Client: The site includes the target's very first residue, a methionine. What are the molecules around it?

Consultant: The target is a DUF1877 family protein from Neisseriaceae: MGMYAEYRAYDDERLAQLKKMNLDDLYDAFEEENEDDSVPVVDVDKMWDALHFILTGVSASEPIEDDLLSIAIVGDKELIKDSEIFTAYIPADVLPKVVAAMEAVDFPAKIAEKPFSLLHKNDIYPSIWEEDDDDELEEIAEELSEHFENLLEFYRECAANQYNVAISIC

Client: The binder is an antibody Fv, numbered sequentially along each chain, and starts as: VH: EVHLQQSGPELVKPGASVKMSCKTSGYTFRRLAMHWMKQSHGKSLEWIGGIRLRSGSTTYNQKFKVRATLTVGRSSSTAYMDLRSLTSEDSAVYYCVREGLLFGFALSVWGAGTTVTVSS VL: DIVLTQSPGSLTVSLGQRATISCRASESLTYLKSVLFHWYQQKPGQSPKLLIYRASPDPFGIPARFNGSGSGTDFALTINPVEADDVATYFCQQSLGVPATFGGGTKLEIK

Here is the predicted structure of the unmutated complex.
Amino acid sequence: MGMYAEYRAYDDERLAQLKKMNLDDLYDAFEEENEDDSVPVVDVDKMWDALHFILTGVSASEPIEDDLLSIAIVGDKELIKDSEIFTAYIPADVLPKVVAAMEAVDFPAKIAEKPFSLLHKNDIYPSIWEEDDDDELEEIAEELSEHFENLLEFYRECAANQYNVAISIC
Amino acid sequence: EVHLQQSGPELVKPGASVKMSCKTSGYTFRRLAMHWMKQSHGKSLEWIGGIRLRSGSTTYNQKFKVRATLTVGRSSSTAYMDLRSLTSEDSAVYYCVREGLLFGFALSVWGAGTTVTVSS
Amino acid sequence: DIVLTQSPGSLTVSLGQRATISCRASESLTYLKSVLFHWYQQKPGQSPKLLIYRASPDPFGIPARFNGSGSGTDFALTINPVEADDVATYFCQQSLGVPATFGGGTKLEIK
Repeated sequence: MGMYAEYRAYDDERLAQLKKMNLDDLYDAFEEENEDDSVPVVDVDKMWDALHFILTGVSASEPIEDDLLSIAIVGDKELIKDSEIFTAYIPADVLPKVVAAMEAVDFPAKIAEKPFSLLHKNDIYPSIWEEDDDDELEEIAEELSEHFENLLEFYRECAANQYNVAISIC
Repeated sequence: EVHLQQSGPELVKPGASVKMSCKTSGYTFRRLAMHWMKQSHGKSLEWIGGIRLRSGSTTYNQKFKVRATLTVGRSSSTAYMDLRSLTSEDSAVYYCVREGLLFGFALSVWGAGTTVTVSS
Repeated sequence: DIVLTQSPGSLTVSLGQRATISCRASESLTYLKSVLFHWYQQKPGQSPKLLIYRASPDPFGIPARFNGSGSGTDFALTINPVEADDVATYFCQQSLGVPATFGGGTKLEIK
């Protein structure tokens, strides 16, 4: 329940097939892939909006065209036109630039600035940022850092293998 | 076909704890979440919290966070809710609800509910 | 918390008539293209059943006479024509905010 972001690796042929699907067929394809673990996937849970804001200074609802850090979270191009959910992709030839941009980020420093009040002020999804308990905020900070590192490692592997990345936030 | 089997009714005294179970059958424990809902007699539903079945990661309604603990037993395909320090206001039917794959994590698979009665 | 105000609290209609149930959210439920709003049907003595997912009908097992509409903060469930099997309580639900919240319910009865 709520909106989860998933990042999936596909070769050019499979990506082209996905682009032709309606939403029901896309859900069926993802279900089959999840059941047999046939596709590399990274899941950043509900943290996609916070990651985008921490990296770019704006909500993921306001993607920044041609910004490599915005692309890292919300993709480069629309996957399914006029979809009822957010779908996007990063072409394989863009991923090396995305990796370089992410590697240049000092994410520990951004987390050390304790961005939670700013996330709250900007209504960042899922609006959990006004937590009174410092231990819970530290757990959220650790979660955010882990997602960034997992996504970066995933993108390194995709770039090395010339995979495209499909993104769904739904 | 996915089926959720919830543990049987509980009759307890104020101050007690109950631990409810929800066993899933059919499709496997994957990246889905199990959610727990409270429904007092004649009232609407309240979301208590959710747990990701593979990772055990939890999210709670702040209203219930102090008294509720969600866990999973992956080898038994069973989700649990431990509800503590019960009062008469906790008398309700408690549902487990699993996300369905076909509808983008919709709450499409409901248990039959566990009735909890707190009486002095 | 996001408040869902459901109206009416109860509704009595004749067989074959149109029933309309409203739900208003305290803030917009559209985020990144998704409409995080749902309808559930709960027949007497049963668990709730998902009826409408993301303001659109569930294509499996749900009769076409159930139709969800609306966006932003204002949503409606229409049942046309109403049948005897539709005697139930209907709940709206949002999944944008934490905690997820439900409307107060609308009890549908046949006269």

Consultant: Target M1 lies between VH and VL, with acidic residues and a hydrophobic patch nearby. Every structure and binding verdict here is computed, not measured.

Client: What happens to binding with VH H35→N/F103→V/L107→F?

Consultant: It is predicted to get much weaker. VH H35 hydrogen-bonds to the backbone of target M1, VH L107 lies against that methionine, and VH F103 grazes target Y27. The mutant has no reliable pose, so the cause is unclear.

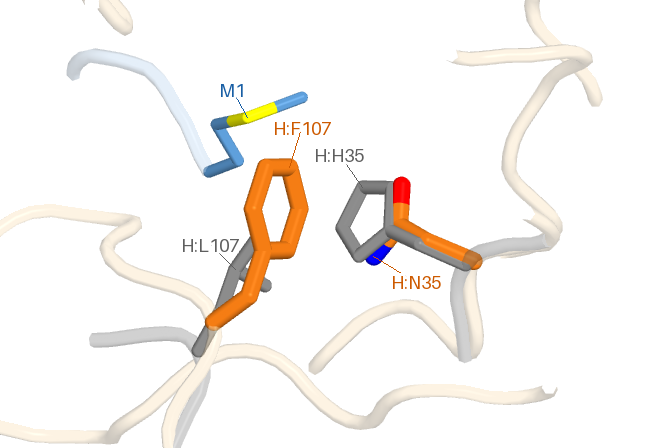
VH H35→N/L107→F overlaid on the earlier pose at target M1, with old side chains gray, new ones orange and target residues blue. Each close-up shows one of several predicted models, with close polar atoms joined by dashes; the discussion ignores those that don't recur across predictions.

Client: Does VH S57→R tighten or loosen the modelled complex?

Consultant: It tightens it. This CDR-H2 serine makes no lasting contact, whereas arginine reaches target E143 and forms a salt bridge with E146. A long, positive side chain seems to suit that acidic helix. This becomes the current lead.

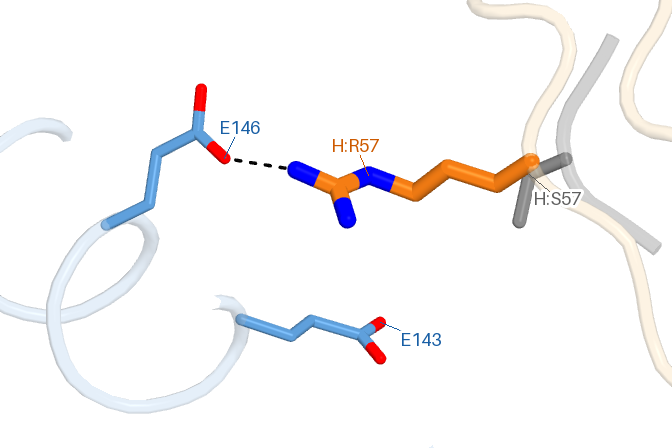
VH S57→R with target E143 and E146.

Client: Would you expect VH Y27→K to destabilise the complex?

Consultant: No, predicted stability stays about the same. The CDR-H1 tyrosine only brushes target E35, and lysine hydrogen-bonds to its backbone, apparently for little net gain. The current lead stays.

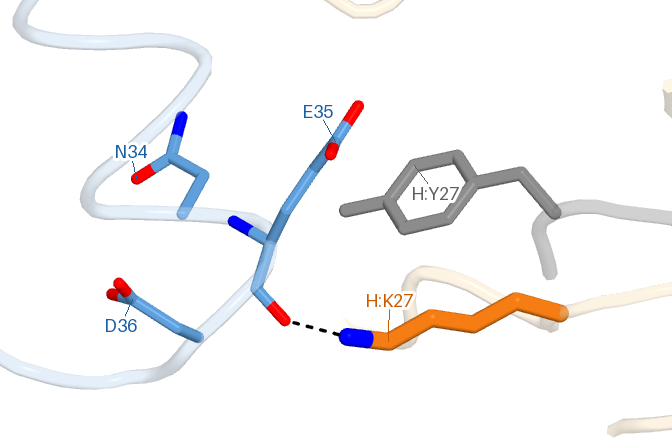
VH Y27→K with target N34, E35 and D36.

Client: Does VH Y27→F/R31→K with VL Q93→R improve recognition?

Consultant: No, predicted recognition worsens sharply. VH R31 hydrogen-bonds to target N34 and contacts D43, while VH Y27 and VL Q93 skim target E35 and M1, respectively. Lysine keeps arginine's charge without its guanidinium group, but no dependable pose emerges to assign blame.

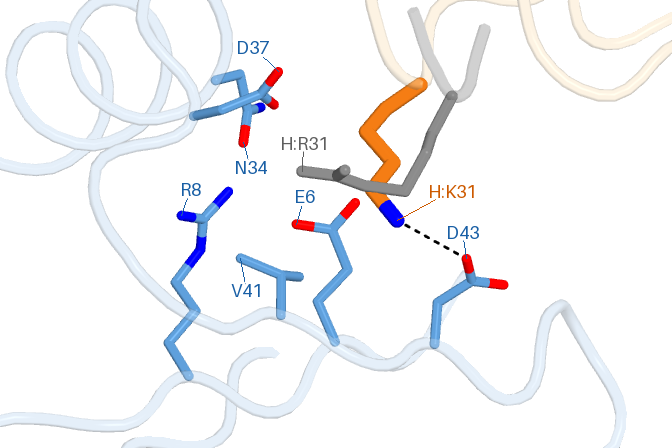
VH R31→K with target R8, N34, V41 and D43.

Client: Does VL A100→M improve binding?

Consultant: No, it makes predicted binding far worse. This CDR-L3 alanine sits against target M1. The mutant's placement is uncertain, but a longer side chain may take space the target's methionine needs.

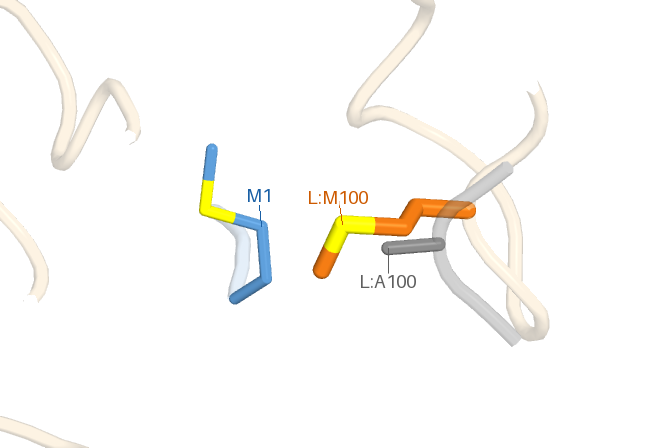
VL A100→M with target M1.

Client: Would VH F103→L with VL Y31→F/S95→L bind less well than the current lead?

Consultant: Yes, far less well in the prediction. VH F103 rests on target Y27, and VL S95 on target M1. VL Y31 contacts target M3, W48 and Y125 and hydrogen-bonds to D49 and S59. Without a trustworthy mutant pose, these three changes cannot be disentangled.

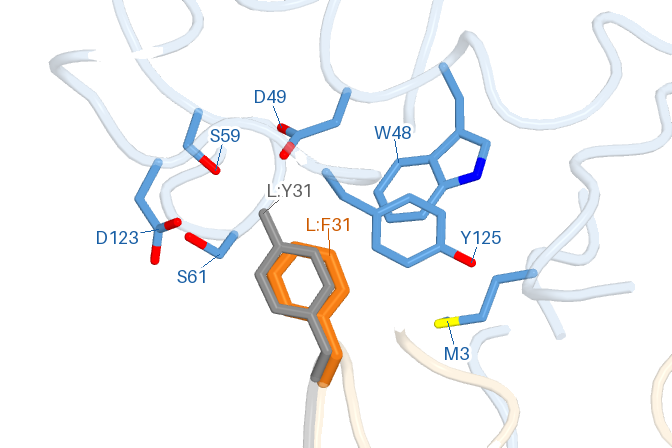
VL Y31→F with target M3, W48, D49, S59 and Y125.

Client: What happens if we go with VL A100→L?

Consultant: Predicted binding gets much weaker. Leucine still touches target M1, so contact alone is not enough. Both larger replacements fare badly, suggesting room for only a small side chain.

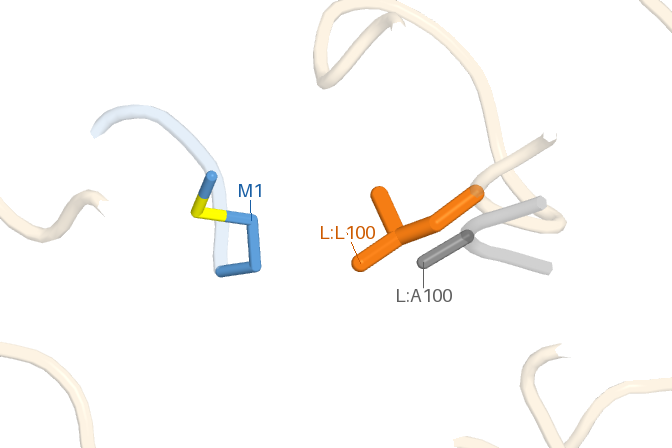
VL A100→L with target M1.

Client: Does VH F105→L with VL S34→M/S95→Q tighten or loosen the modelled complex?

Consultant: It loosens it. VH L105 keeps target Y4 but trades E6 for C170. VL M34 adds target I85 and I169 to its M3 contact, and VL Q95 stays against target M1. However, VH L102 and F103 lose target E31 and Y27, respectively, and those losses may outweigh the gains.

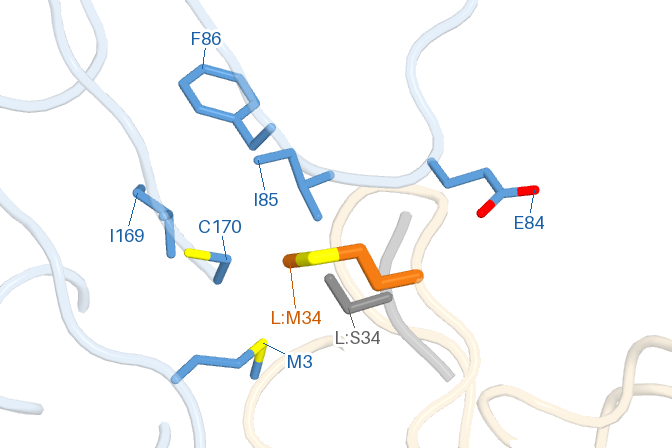
VL S34→M with target M3, I85 and I169.

Client: Would you expect VL L32→N to destabilise the complex?

Consultant: Yes, the modelled complex is destabilised. This CDR-L1 leucine nestles among target M3, W48, F86 and I169, whereas asparagine merely grazes S61. A polar amide probably suits that hydrophobic patch poorly.

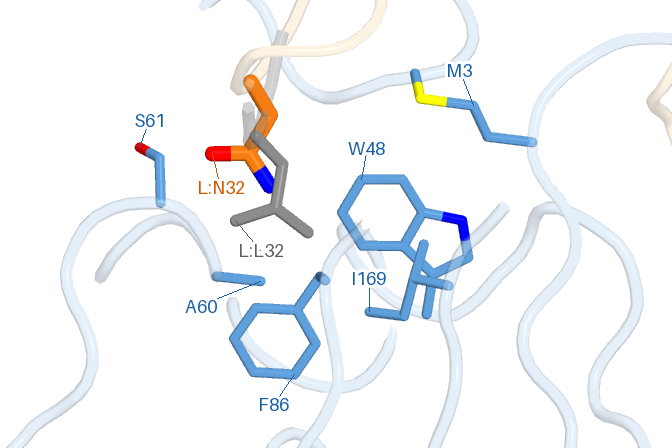
VL L32→N with target M3, W48, S61, F86 and I169.

Client: Does VH A33→V with VL S34→V/S95→T improve recognition?

Consultant: No, predicted recognition is essentially unaffected. VL V34 and T95 preserve the contacts with target M3 and M1, while VH V33 loses alanine's faint touch on target Y4. Hydrogen bonds from VH R31 to target N34 and VH E99 to target Y4 also go, at no evident net cost. The current lead stays.

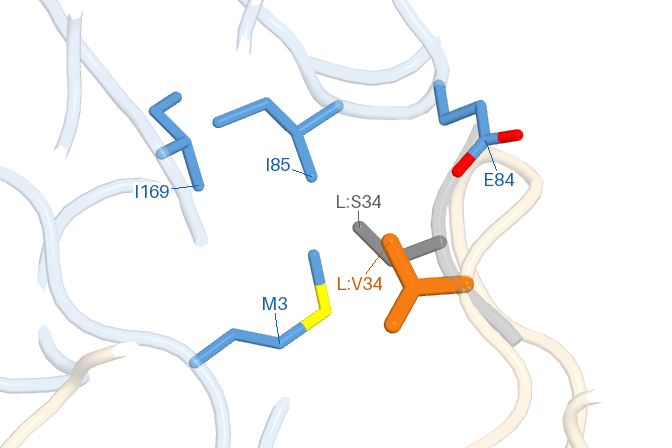
VL S34→V with target M3, E84, I85 and I169.

Client: Does VH L101→F with VL L36→I/L96→T improve binding?

Consultant: No, predicted binding is far worse. VH F101 moves from target E31 to N34 and E35. VL I36 keeps target M3 but exchanges G2 for C170, and VL T96 replaces packing against target Y125 with a backbone hydrogen bond. VH E99 also loses its hydrogen bonds to target M1 and Y4. That may matter, though no single mutation is isolated.

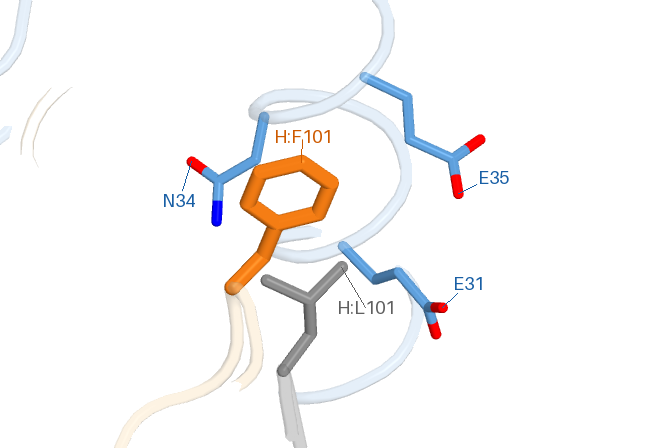
VH L101→F with target E31, N34 and E35.

Client: Would VH E99→S bind less well than the current lead?

Consultant: Yes, it is predicted to bind much less well. This CDR-H3 glutamate hydrogen-bonds to target Y4 and the backbone of M1, and serine holds neither. The pose shifts, and VH R57 loses target E143 and E146. The long carboxylate side chain appears to anchor the target's N-terminus.

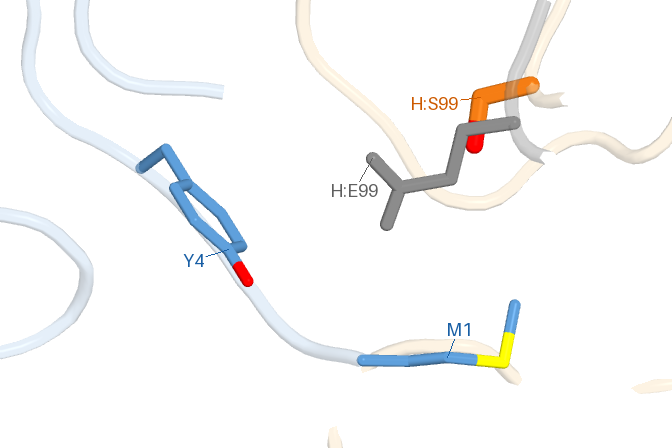
VH E99→S with target M1 and Y4.

Client: What happens with VH H35→R/R52→G/L107→V?

Consultant: Predicted binding weakens drastically. VH H35 and L107 both contact target M1, while VH R52 lies against target Y4 and forms salt bridges with D43 and D45. Glycine cannot supply those, and arginine may crowd the methionine, but no credible pose separates the effects.

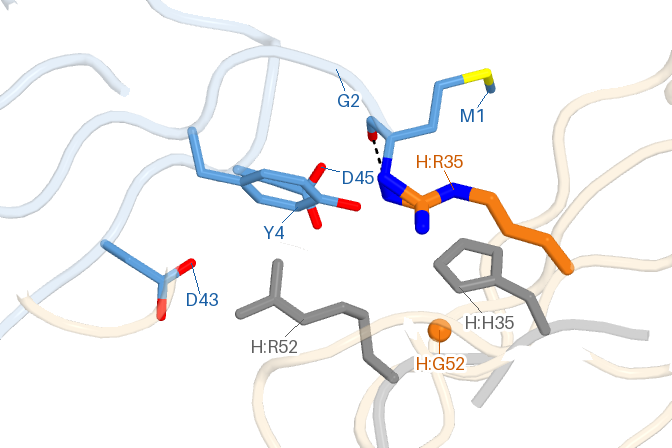
VH H35→R/R52→G with target M1, Y4, D43 and D45.

Client: Does VL Y31→L tighten or loosen the modelled complex?

Consultant: It tightens it. Leucine keeps the contacts with target M3, W48 and Y125 while giving up tyrosine's hydrogen bonds to D49 and S59. Hydrophobic fit seems to matter more here, although the contacts alone don't explain the gain. This is now the current lead, retaining VH R57.

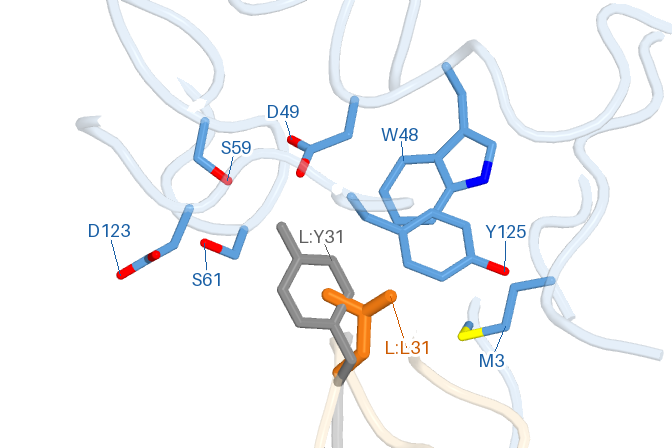
VL Y31→L with target M3, W48, D49, S59 and Y125.

Client: Would you expect VH G100→R/L101→I/F105→R to destabilise the complex?

Consultant: No, it is predicted to be stabilised. In CDR-H3, VH R100 reaches target Y27, where glycine made no lasting contact. VH I101 lies against target Y27, F30 and E31, whereas leucine only brushed E31. VH R105 keeps target Y4, adds M1 and forms a salt bridge with E6, which VH R31 relinquishes. Better helix packing and charge pairing may both help. All three mutations enter the current lead and share the credit.

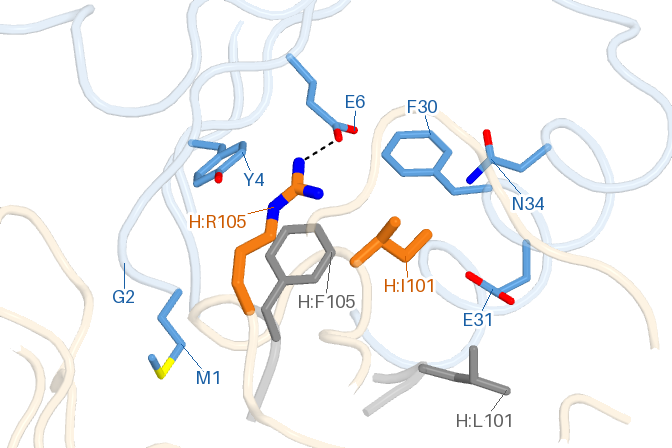
VH L101→I/F105→R with target M1, Y4, E6, F30 and E31.

Client: Does VH F103→V improve recognition?

Consultant: No, predicted recognition worsens. The phenylalanine rests against target L23 and Y27, and valine appears too short to reach them. VH Y27 and F29 also lose target N34, and new salt bridges from VH R30 and R54 to target D37 apparently don't compensate. VH F103 stays.

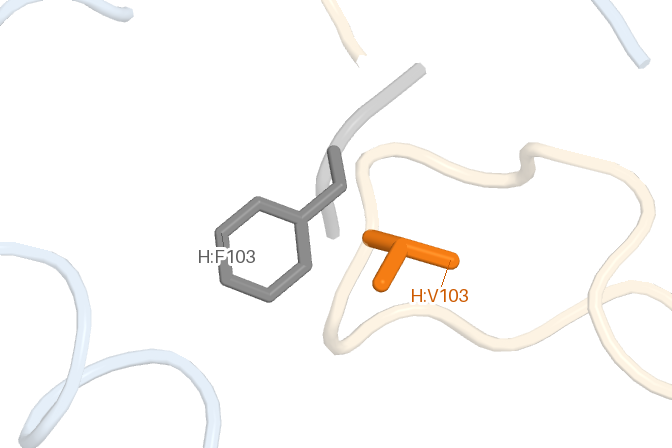
VH F103→V, with the earlier binder overlaid on the new pose and no target residue close enough to draw.

Client: Which design is best overall?

Consultant: The one carrying VH S57→R/G100→R/L101→I/F105→R and VL Y31→L. It has a confidently modelled interface and is predicted to bind far better than the starting design: VH: EVHLQQSGPELVKPGASVKMSCKTSGYTFRRLAMHWMKQSHGKSLEWIGGIRLRSGRTTYNQKFKVRATLTVGRSSSTAYMDLRSLTSEDSAVYYCVRERILFGRALSVWGAGTTVTVSS VL: DIVLTQSPGSLTVSLGQRATISCRASESLTLLKSVLFHWYQQKPGQSPKLLIYRASPDPFGIPARFNGSGSGTDFALTINPVEADDVATYFCQQSLGVPATFGGGTKLEIK

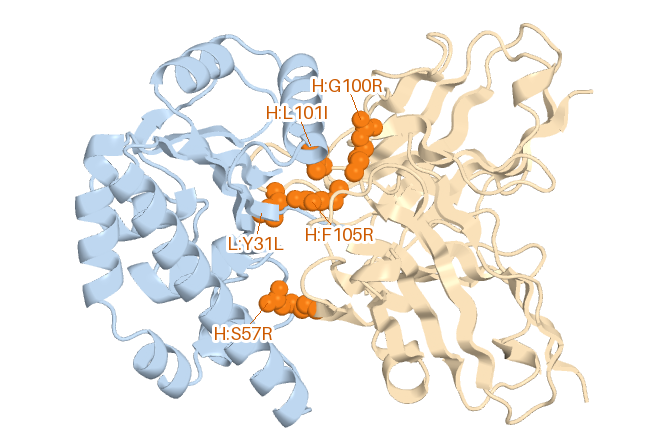
The final complex, with the target pale blue, the binder pale orange and side chains that differ from the start as orange spheres.

Client: What does this target want from a binder?

Consultant: The predictions favor a snug pocket for target M1, with glutamate at VH 99 holding its backbone and a small residue at VL 100. VH H35 and L107 line that pocket, though neither is changed alone.

They favor leucines at VL 31 and 32 for the hydrophobic patch around target M3 and W48. For the helix bearing target Y27, they favor a large hydrophobic residue at VH 103, with isoleucine at VH 101 and arginine at VH 100 supported only as part of a combination.

Arginines meet the acidic surfaces: VH 57 at target E143 and E146 and, on less direct evidence, VH 52 at target D43 and D45 and VH 105 at target E6. The predictions argue against added bulk at VL 100, a polar residue at VL 32, and shortening VH E99 or F103.